Side-chain requirements of a nanobody modelled against the Bsl6464 protein

A helical surface that mixes charged and apolar groups poses a difficult chemical problem for a binder. Covering its apolar patches releases water, but it also strips water from nearby charges, which then need new partners. The site considered here on the Bsl6464 protein was of this kind, with acidic, basic and hydrophobic side chains interspersed along helices and adjoining loops. No experiment was performed, so all structures and all effects on binding are computational predictions.

The target sequence was: MLAITSHAYRPGVMTELSERTKANMDVVLEETCRQLPHGGDHDSRKFIAERLIEAAQAGHSTLGELGIVARRALAEIIAKGS

The starting nanobody sequence was: QVQLVESGGGLVQSGDSLRLSCTASGRSISGMLMGWYRQAPGKRRELVADITLLGGTNYADSVKGRFTISRDNTKDTVYLQMNSLKPEDTAVYYCNALDFNTGEDYWGKGTQVTVSS

Here is the predicted structure of the unmutated complex.
């Protein structure tokens, strides 16, 4: 399905994320995982990272945008765990 | 596509140090979240340490202050310096890489670390 955002979305270009976007994903992943016991297990850290990758590929690149995505992913992990 | 090979494991005495290496082939690690995990007999695999693309580090509480993760992107290698080793550190240690461009996840075959008292 074609993206309907105001971003200049172009299929094929999204396979290579900018260094700035990857740096923002890095920061957000670390901050979010600190809220998990022991920094999170493999499955939890991967789940959050995958959601950030999906968001970045869809054109979300700022710390604010990615932070929202990561917090939602964290909430899903907490809700699923007991 | 990406192969991770761990080395540096072995049998050591309590209090000794070991340095693990994980070398990647097939693609540069510069775009990857790299990590060390370990699994002891009868236990689940746990995160030991990871290091982000920009060098931010995260450690399990049980190893904090004793273990140091580092990366050398020019050699496509990630290291785990393990100091003040304890019998409870005995495990198979696995290298992991998560590619931030693709979401693909790679694991090494592991290297055994055994710490005797």
């Amino acid at each position: 399905m074609l993206a309907i955002t105001s971003h200049a979305y172009r299929p094929g270009v999204m396979t290579e994320l900018s260094e700035r976007t990857k740096a923002n994903m890095d920061v957000v992943l670390e901050e979010t995982c600190r809220q998990l016991p022991h920094g999170g297990d493999h499955d939890s850290r991967k789940f959050i990272a995958e959601r950030l990758i999906e968001a970045a590929q869809a054109g979300h690149s700022t710390l604010g945008e990615l932070g929202i995505v990561a917090r939602r992913a964290l909430a899903e992990i907490i809700a699923k765990g007991s | 596509q990406v192969q991770l090979v761990e080395s540096g494991g072995g049998l050591v005495q309590s209090g000794d140090s070991l340095r693990l290496s994980c070398t990647a082939s097939g693609r540069s690690i510069s775009g990857m979240l790299m990590g060390w995990y370990r699994q002891a007999p009868g236990k689940r695999r746990e995160l030991v340490a990871d290091i982000t693309l920009l060098g931010g580090t995260n450690y399990a509480d049980s190893v904090k202050g004793r273990f140091t993760i580092s990366r050398d992107n020019t050699k496509d290698t990630v290291y785990l310096q393990m100091n003040s080793l304890k019998p409870e550190d005995t495990a198979v240690y696995y290298c992991n890489a998560l590619d931030f461009n693709t979401g693909e996840d790679y694991w090494g075959k592991g290297t055994q670390v055994t710490v005797s008292s």

Residues are numbered sequentially along each chain, without an antibody numbering scheme. In the starting model, the binder's CDR2 gathered around target Asp26, which accepted hydrogen bonds from Thr52 and from the backbone of Leu53 and Leu54, while binder Asp50 formed a salt bridge with target Arg45. In CDR3, Phe100 lay against target Lys22, Met25 and Asp26, Asn101 reached target Gln57, and Asp105 engaged target His42 and Lys46. From the framework, Tyr37 and Trp107 met target His42, and Leu47 met target Arg45. A script made each design by editing the best sequence then available, termed the parent sequence.

The first edit, T52E, was predicted to be deleterious. Thr52 in CDR2 had hydrogen-bonded to target Asp26 and rested against both that residue and Glu30, whereas the glutamate design could not be placed on the target with confidence. A longer, negatively charged side chain probably suited the space beside two carboxylates poorly.

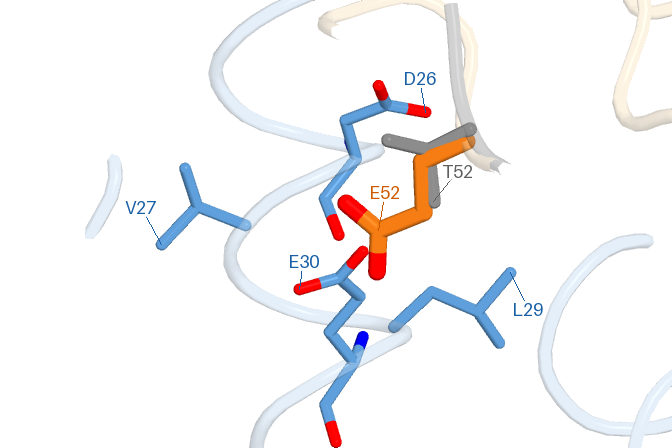
T52E laid onto the parent's pose near target Asp26 and Glu30, with the old side chain gray, the new one orange and target residues blue. In every panel, a dashed line is a polar contact in that particular model; a bond that most other predictions lack is treated as absent in the text.

In CDR3, G103Y was computed to be unfavorable. Gly103 had only grazed target Glu50 and Ile53, and no reliable complex emerged with tyrosine. The ring may have lacked room, or the loop may have needed a backbone conformation that glycine adopts more easily than other residues.

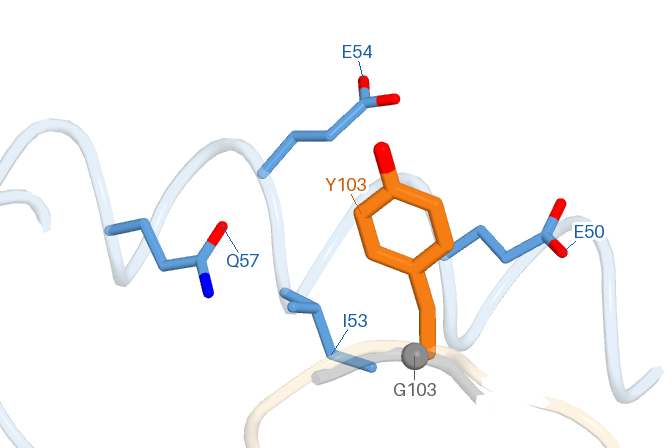
G103Y beside target Glu50, Ile53, Glu54 and Gln57.

The CDR2 edit T57I was predicted to be neutral. Threonine and isoleucine both made only marginal contact with target Glu30, as expected of a peripheral position. Elsewhere, binder Tyr37 replaced Asp105 as a hydrogen-bond partner of target His42, binder Asp61 bonded to target His38, and binder Leu98 settled against target Ile53. These shifts brought no net advantage, and the edit was not kept.

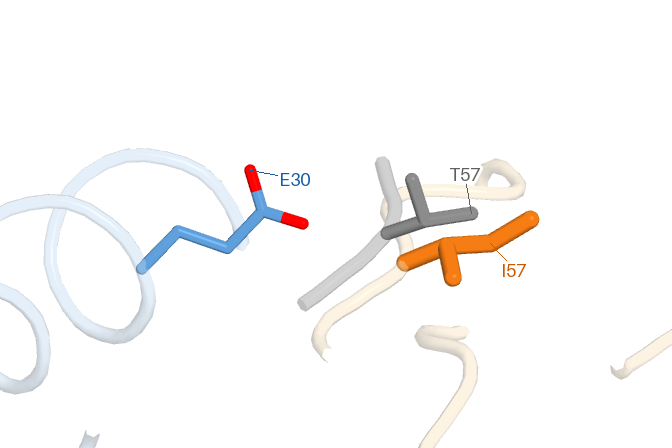
T57I next to target Glu30.

L98Y was predicted to diminish binding. Leu98 in CDR3 had scarcely reached target Ala49, and the tyrosine design had no dependable binding geometry. So slight an original contact did not explain the result, although the larger ring may have disturbed the base of the loop.

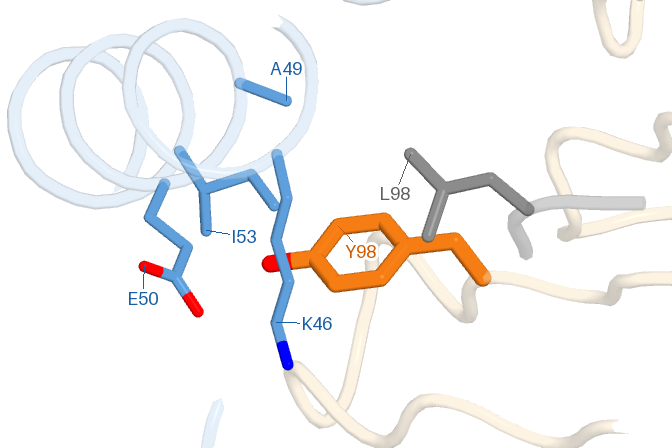
L98Y with target Lys46, Ala49, Glu50 and Ile53.

With L54V, the complex was predicted to be destabilized. Leu54 in CDR2 had touched target Ala23 while its backbone donated a hydrogen bond to target Asp26, and valine left the binding mode uncertain. Valine is also hydrophobic, but it is shorter and branches next to the backbone, so it may have reached less far or distorted the turn. The starting nanobody remained the parent sequence.

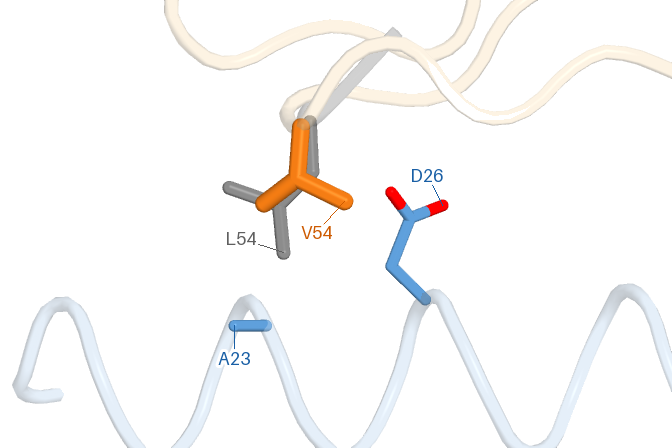
L54V near target Ala23 and Asp26.

The paired CDR2 edits D50I+G56R were predicted to boost binding. Ile50 lay against target Arg45 in place of the former salt bridge, and binder Leu47 lost its contact with that arginine. Gly56 had just brushed target Glu30, whereas Arg56 brought a positive charge close to target Arg34. Binder Asn101 also gained contact with target Glu16.

A lost salt bridge and a pair of like charges did not readily explain the gain. Isoleucine may have been cheaper to bury than aspartate, or a more positive CDR2 may have suited the acidic face around target Asp26 and Glu30. Neither edit could be credited alone, and both entered the parent sequence.

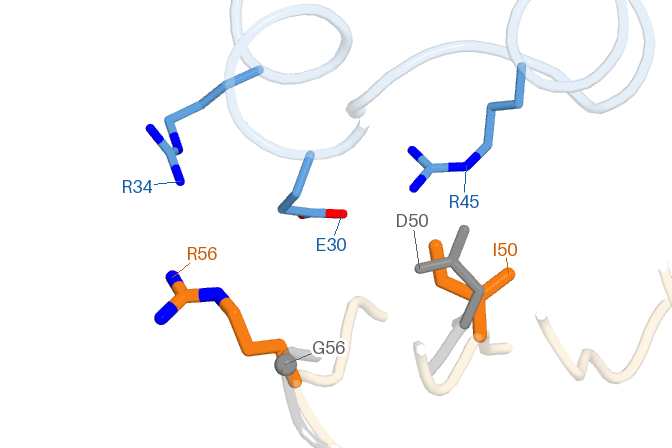
D50I+G56R with target Glu30, Arg34 and Arg45.

The next design, I50D+F100W, was computed to be unfavorable. Asp50 restored the salt bridge with target Arg45. Trp100 kept the phenylalanine's contacts with target Met25, Asp26 and Leu29, extended to target Lys22, Ala49, Leu52 and Ile53, and hydrogen-bonded to Asp26. Binder Asn58 also met target Glu30, but binder Thr52 and the Leu54 backbone both lost their hydrogen bonds to target Asp26. The indole may have made its contacts at the expense of CDR2, although its effect could not be separated from the return of aspartate. Both edits were discarded.

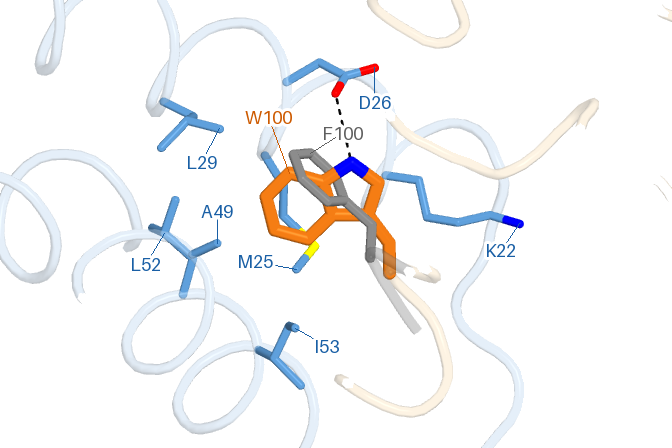
F100W among target Lys22, Met25, Asp26, Leu29, Ala49, Leu52 and Ile53.

Within CDR3, N101L+G103M was predicted to be strongly deleterious. Asn101 had hydrogen-bonded to the backbone of target Thr15 and Leu17, touched target Glu16, and bonded through its own backbone to target Gln57. Gly103 had lain at the fringe of target Lys46, Glu50 and Ile53. The edited binder found no convincing orientation. Leucine cannot reproduce the hydrogen bonds of an amide side chain, and methionine added bulk where there had been none, so either edit could have been responsible.

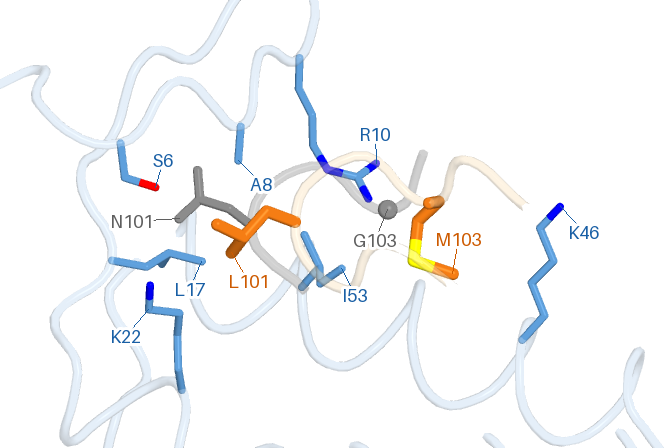
N101L+G103M with target residues including Leu17, Lys22, Lys46 and Ile53.

L54Y was predicted to diminish binding sharply. In the parent sequence, Leu54 rested on target Asp26 and gave it a backbone hydrogen bond, but the tyrosine design yielded no trustworthy structure for comparison. The edit introduced both an aromatic ring and a hydroxyl, and this design alone could not distinguish their effects.

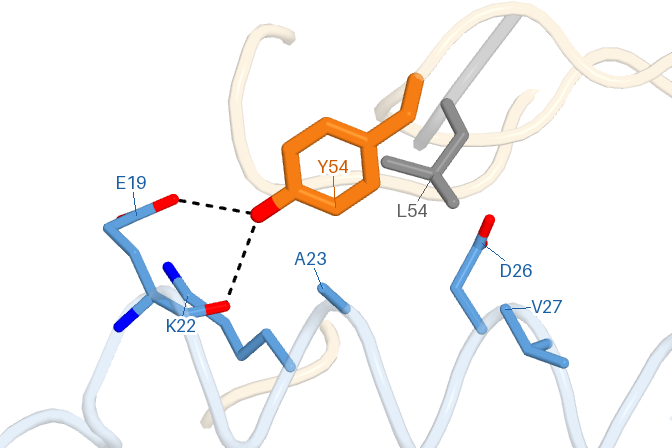
L54Y near target Glu19, Lys22, Ala23, Asp26 and Val27.

The combination G31Q+T52K was computed to be highly unfavorable. Gly31 in CDR1 had made glancing contact with target Lys22, and Thr52 had hydrogen-bonded to target Asp26. The new side chains could not be located reliably on the target. Although lysine offered a complementary charge, this result and that of T52E were consistent with too little room at binder position 52 for a long side chain of either sign. A contribution from Gln31 could not be excluded.

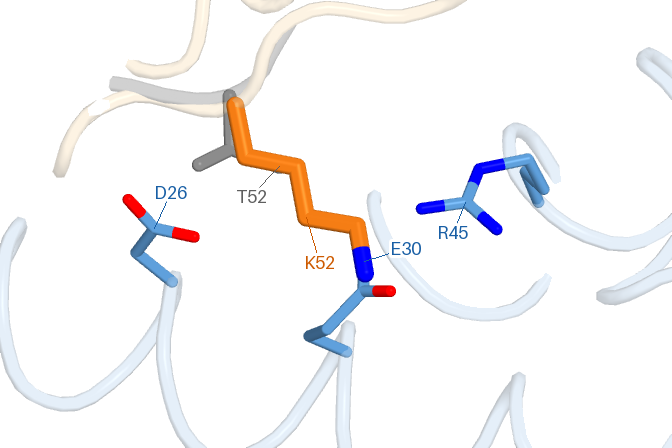
T52K laid onto the parent's pose near target Asp26, Glu30 and Arg45.

L54F was predicted to leave binding essentially unchanged. Phe54 spread across target Lys22, Ala23 and Asp26, but the backbone hydrogen bonds from binder positions 53 and 54 to Asp26 disappeared, as did the packing of Leu53 against it. Broader contact apparently offset the polar losses. Since a ring was tolerated here, the hydroxyl became the likelier cause of the tyrosine result. The parent sequence retained leucine.

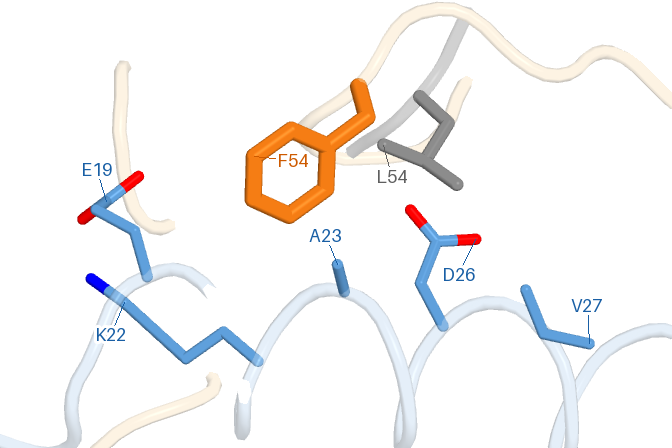
L54F near target Glu19, Lys22, Ala23, Asp26 and Val27.

T52G was predicted to stabilize the complex. Glycine gave up the threonine's hydrogen bond and hardly contacted target Asp26, and binder Ile50 lost its contact with target Arg45, so the contacts alone did not account for the improvement. Removing the side chain may have relieved crowding or let the CDR2 turn sit more comfortably over Asp26, an interpretation that also fitted the glutamate and lysine designs. Gly52 was carried into the parent sequence.

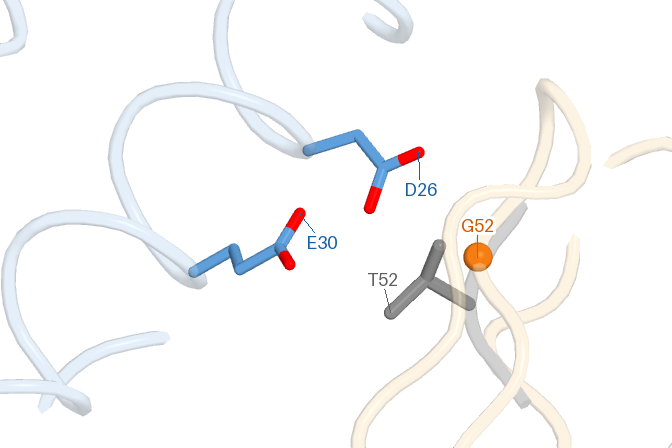
T52G beside target Asp26 and Glu30.

At the neighboring position, L53Y was predicted to be deleterious. Tyr53 preserved the backbone hydrogen bond to target Asp26 and the contact with target Lys22, but it traded the leucine's packing against Asp26 for contact and a hydrogen bond with target Glu19. A bond at the edge of a site competes with water, and it may have been poor compensation for the leucine's fit.

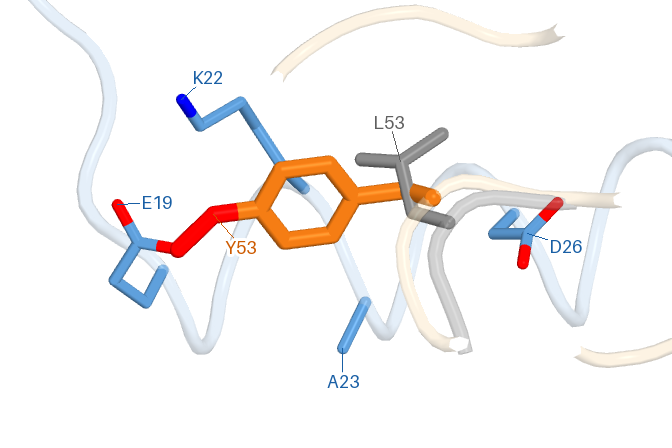
L53Y with target Glu19, Lys22, Ala23 and Asp26.

The CDR3 edit D105Y was predicted to destabilize the complex. Asp105 had made a hydrogen bond to target His42 and a salt bridge to target Lys46. Tyrosine lay against both residues but made neither polar interaction, and a new contact between binder Phe100 and target Ile53 did not make up the difference. This basic patch appeared to prefer a carboxylate to an aromatic surface.

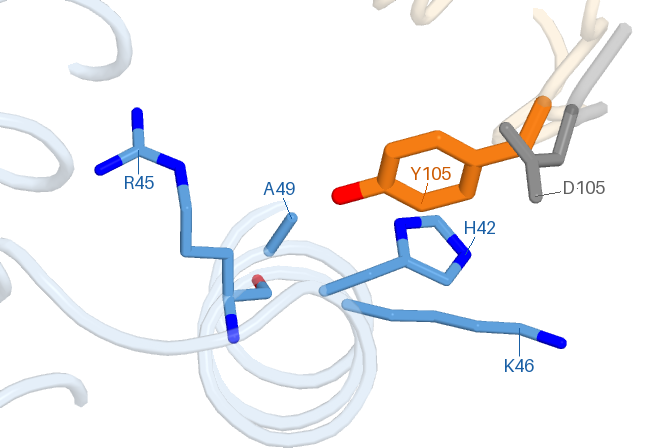
D105Y with target His42, Arg45, Lys46 and Ala49.

For T102E, the computed effect was markedly unfavorable. Thr102 in CDR3 had lightly touched target Met14 and Ile53, and glutamate kept only the slight contact with Met14. Binder Phe100 gained contact with target Ile53, while the backbone of binder Asn101 lost its hydrogen bond to target Gln57. A charge beside apolar groups may have been costly to desolvate and may have shifted the loop.

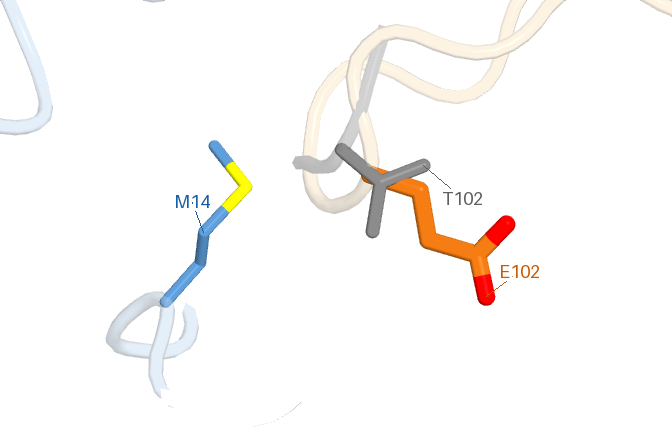
T102E next to target Met14.

N101H was predicted to diminish binding. Histidine hydrogen-bonded to the backbone of target Met14 and Thr15 and leaned on Thr15, but the asparagine's links to target Glu16, Leu17 and Gln57 were lost. Elsewhere, binder Ile50 regained contact with target Arg45. The compact amide seemed better shaped than the imidazole to let this residue span the target's loop and the helix bearing Gln57.

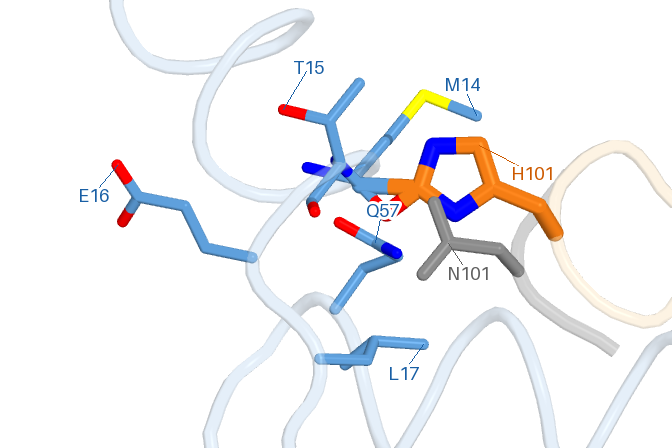
N101H with target Met14, Thr15, Glu16, Leu17 and Gln57.

G103Y, now applied to the parent sequence carrying Ile50, Gly52 and Arg56, was predicted to be severely deleterious. Gly103 had skirted target Lys46 and Ile53, and tyrosine again left the complex without a well-defined arrangement. A penalty in two backgrounds strengthened the inference that this position needed the small size or flexibility of glycine.

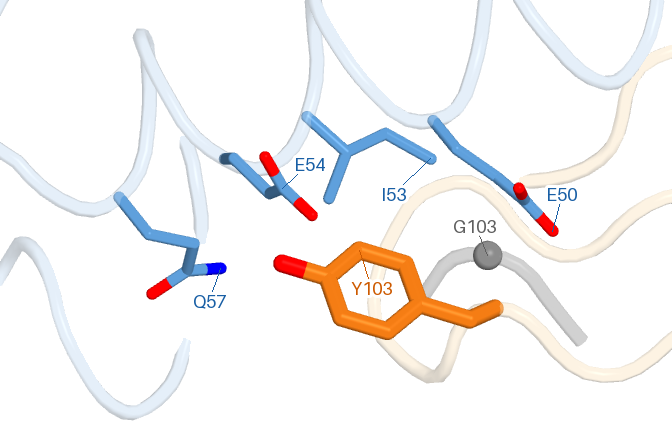
G103Y near target Glu50, Ile53, Glu54 and Gln57.

F100V was predicted to destabilize the complex greatly. Phe100 had covered target Lys22, Met25, Asp26 and Leu29, and with valine no credible binding mode was obtained. The short, branched side chain presumably could not fill the space occupied by the ring, suggesting that hydrophobicity was insufficient here without reach.

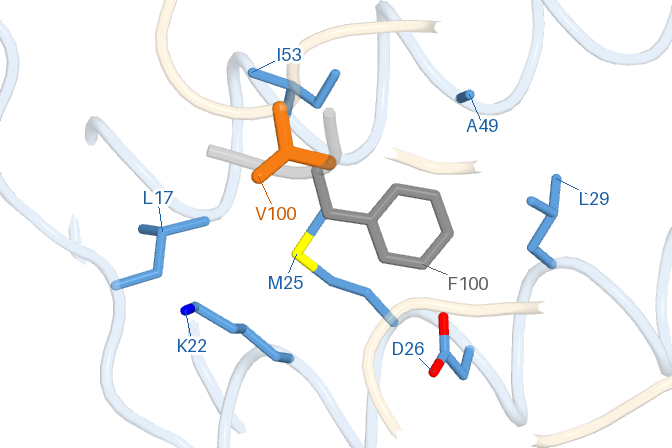
F100V among target residues including Lys22, Met25, Asp26 and Leu29.

F100Y was predicted to be beneficial. Tyr100 retained the ring's contacts with target Lys22, Met25, Asp26 and Leu29 and added a hydrogen bond to Asp26, while binder Ile50 again met target Arg45. The hydroxyl probably supplied a partner for the carboxylate while preserving the aromatic fit. Tryptophan had also bonded to Asp26, but in a design with a second edit and with losses in CDR2 that did not occur here. Tyr100 was kept.

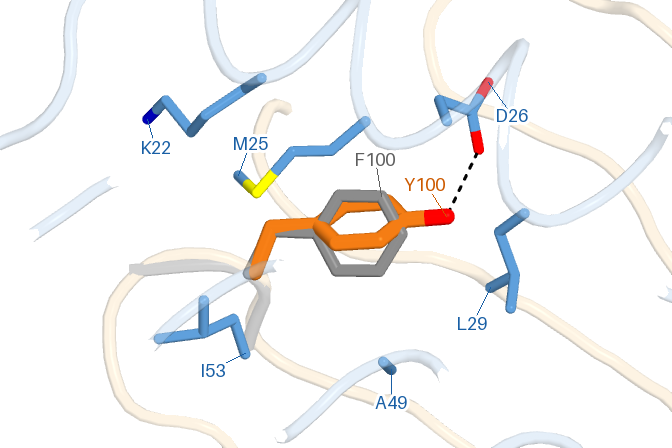
F100Y among target residues including Lys22, Met25, Asp26 and Leu29.

The best design overall therefore carried D50I+T52G+G56R+F100Y. It was computed to be far more favorable than the starting nanobody, although its interface was predicted with only moderate confidence.

Its sequence was: QVQLVESGGGLVQSGDSLRLSCTASGRSISGMLMGWYRQAPGKRRELVAIIGLLGRTNYADSVKGRFTISRDNTKDTVYLQMNSLKPEDTAVYYCNALDYNTGEDYWGKGTQVTVSS

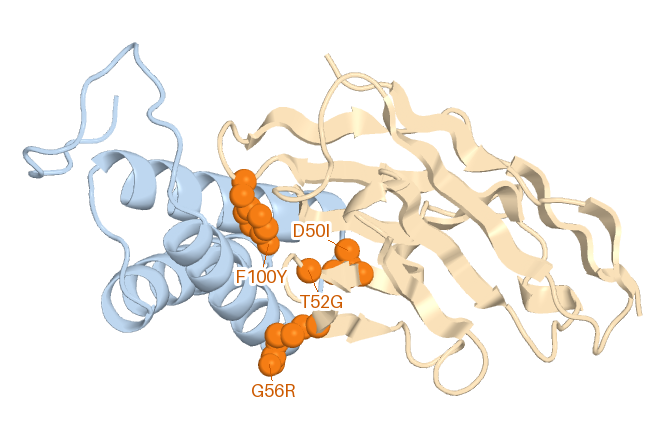
The whole final complex, with the target pale blue, the binder pale orange and the side chains that differ from the start shown as orange spheres.

Taken together, the predictions favored a binder organized around target Asp26 and the adjacent apolar surface of Met25 and Leu29. In CDR3, they favored an aromatic ring at position 100, preferably tyrosine, an asparagine at 101 to bond with the target's loop backbone, and an aspartate at 105 for target His42 and Lys46. Framework Tyr37 and Trp107 completed the contact with His42. In CDR2, they favored glycine at 52, leucine at 53 with its backbone directed at target Asp26, and leucine or phenylalanine at 54. Binder Asn58 hydrogen-bonded to target Glu30 in the final model, while binder Ile50 and Arg56 were supported only as a pair.

The predictions disfavored long charged side chains at binder position 52, glutamate at 102, histidine at 101, valine at 54 or 100, and tyrosine at 53, 54, 98, 103 or 105. Sparse contact, as at binder Thr102 and Gly103, did not mean that a position could accept a larger residue. Modelled binding was best served by keeping those loop residues small and by adding a polar partner where the existing packing could be preserved.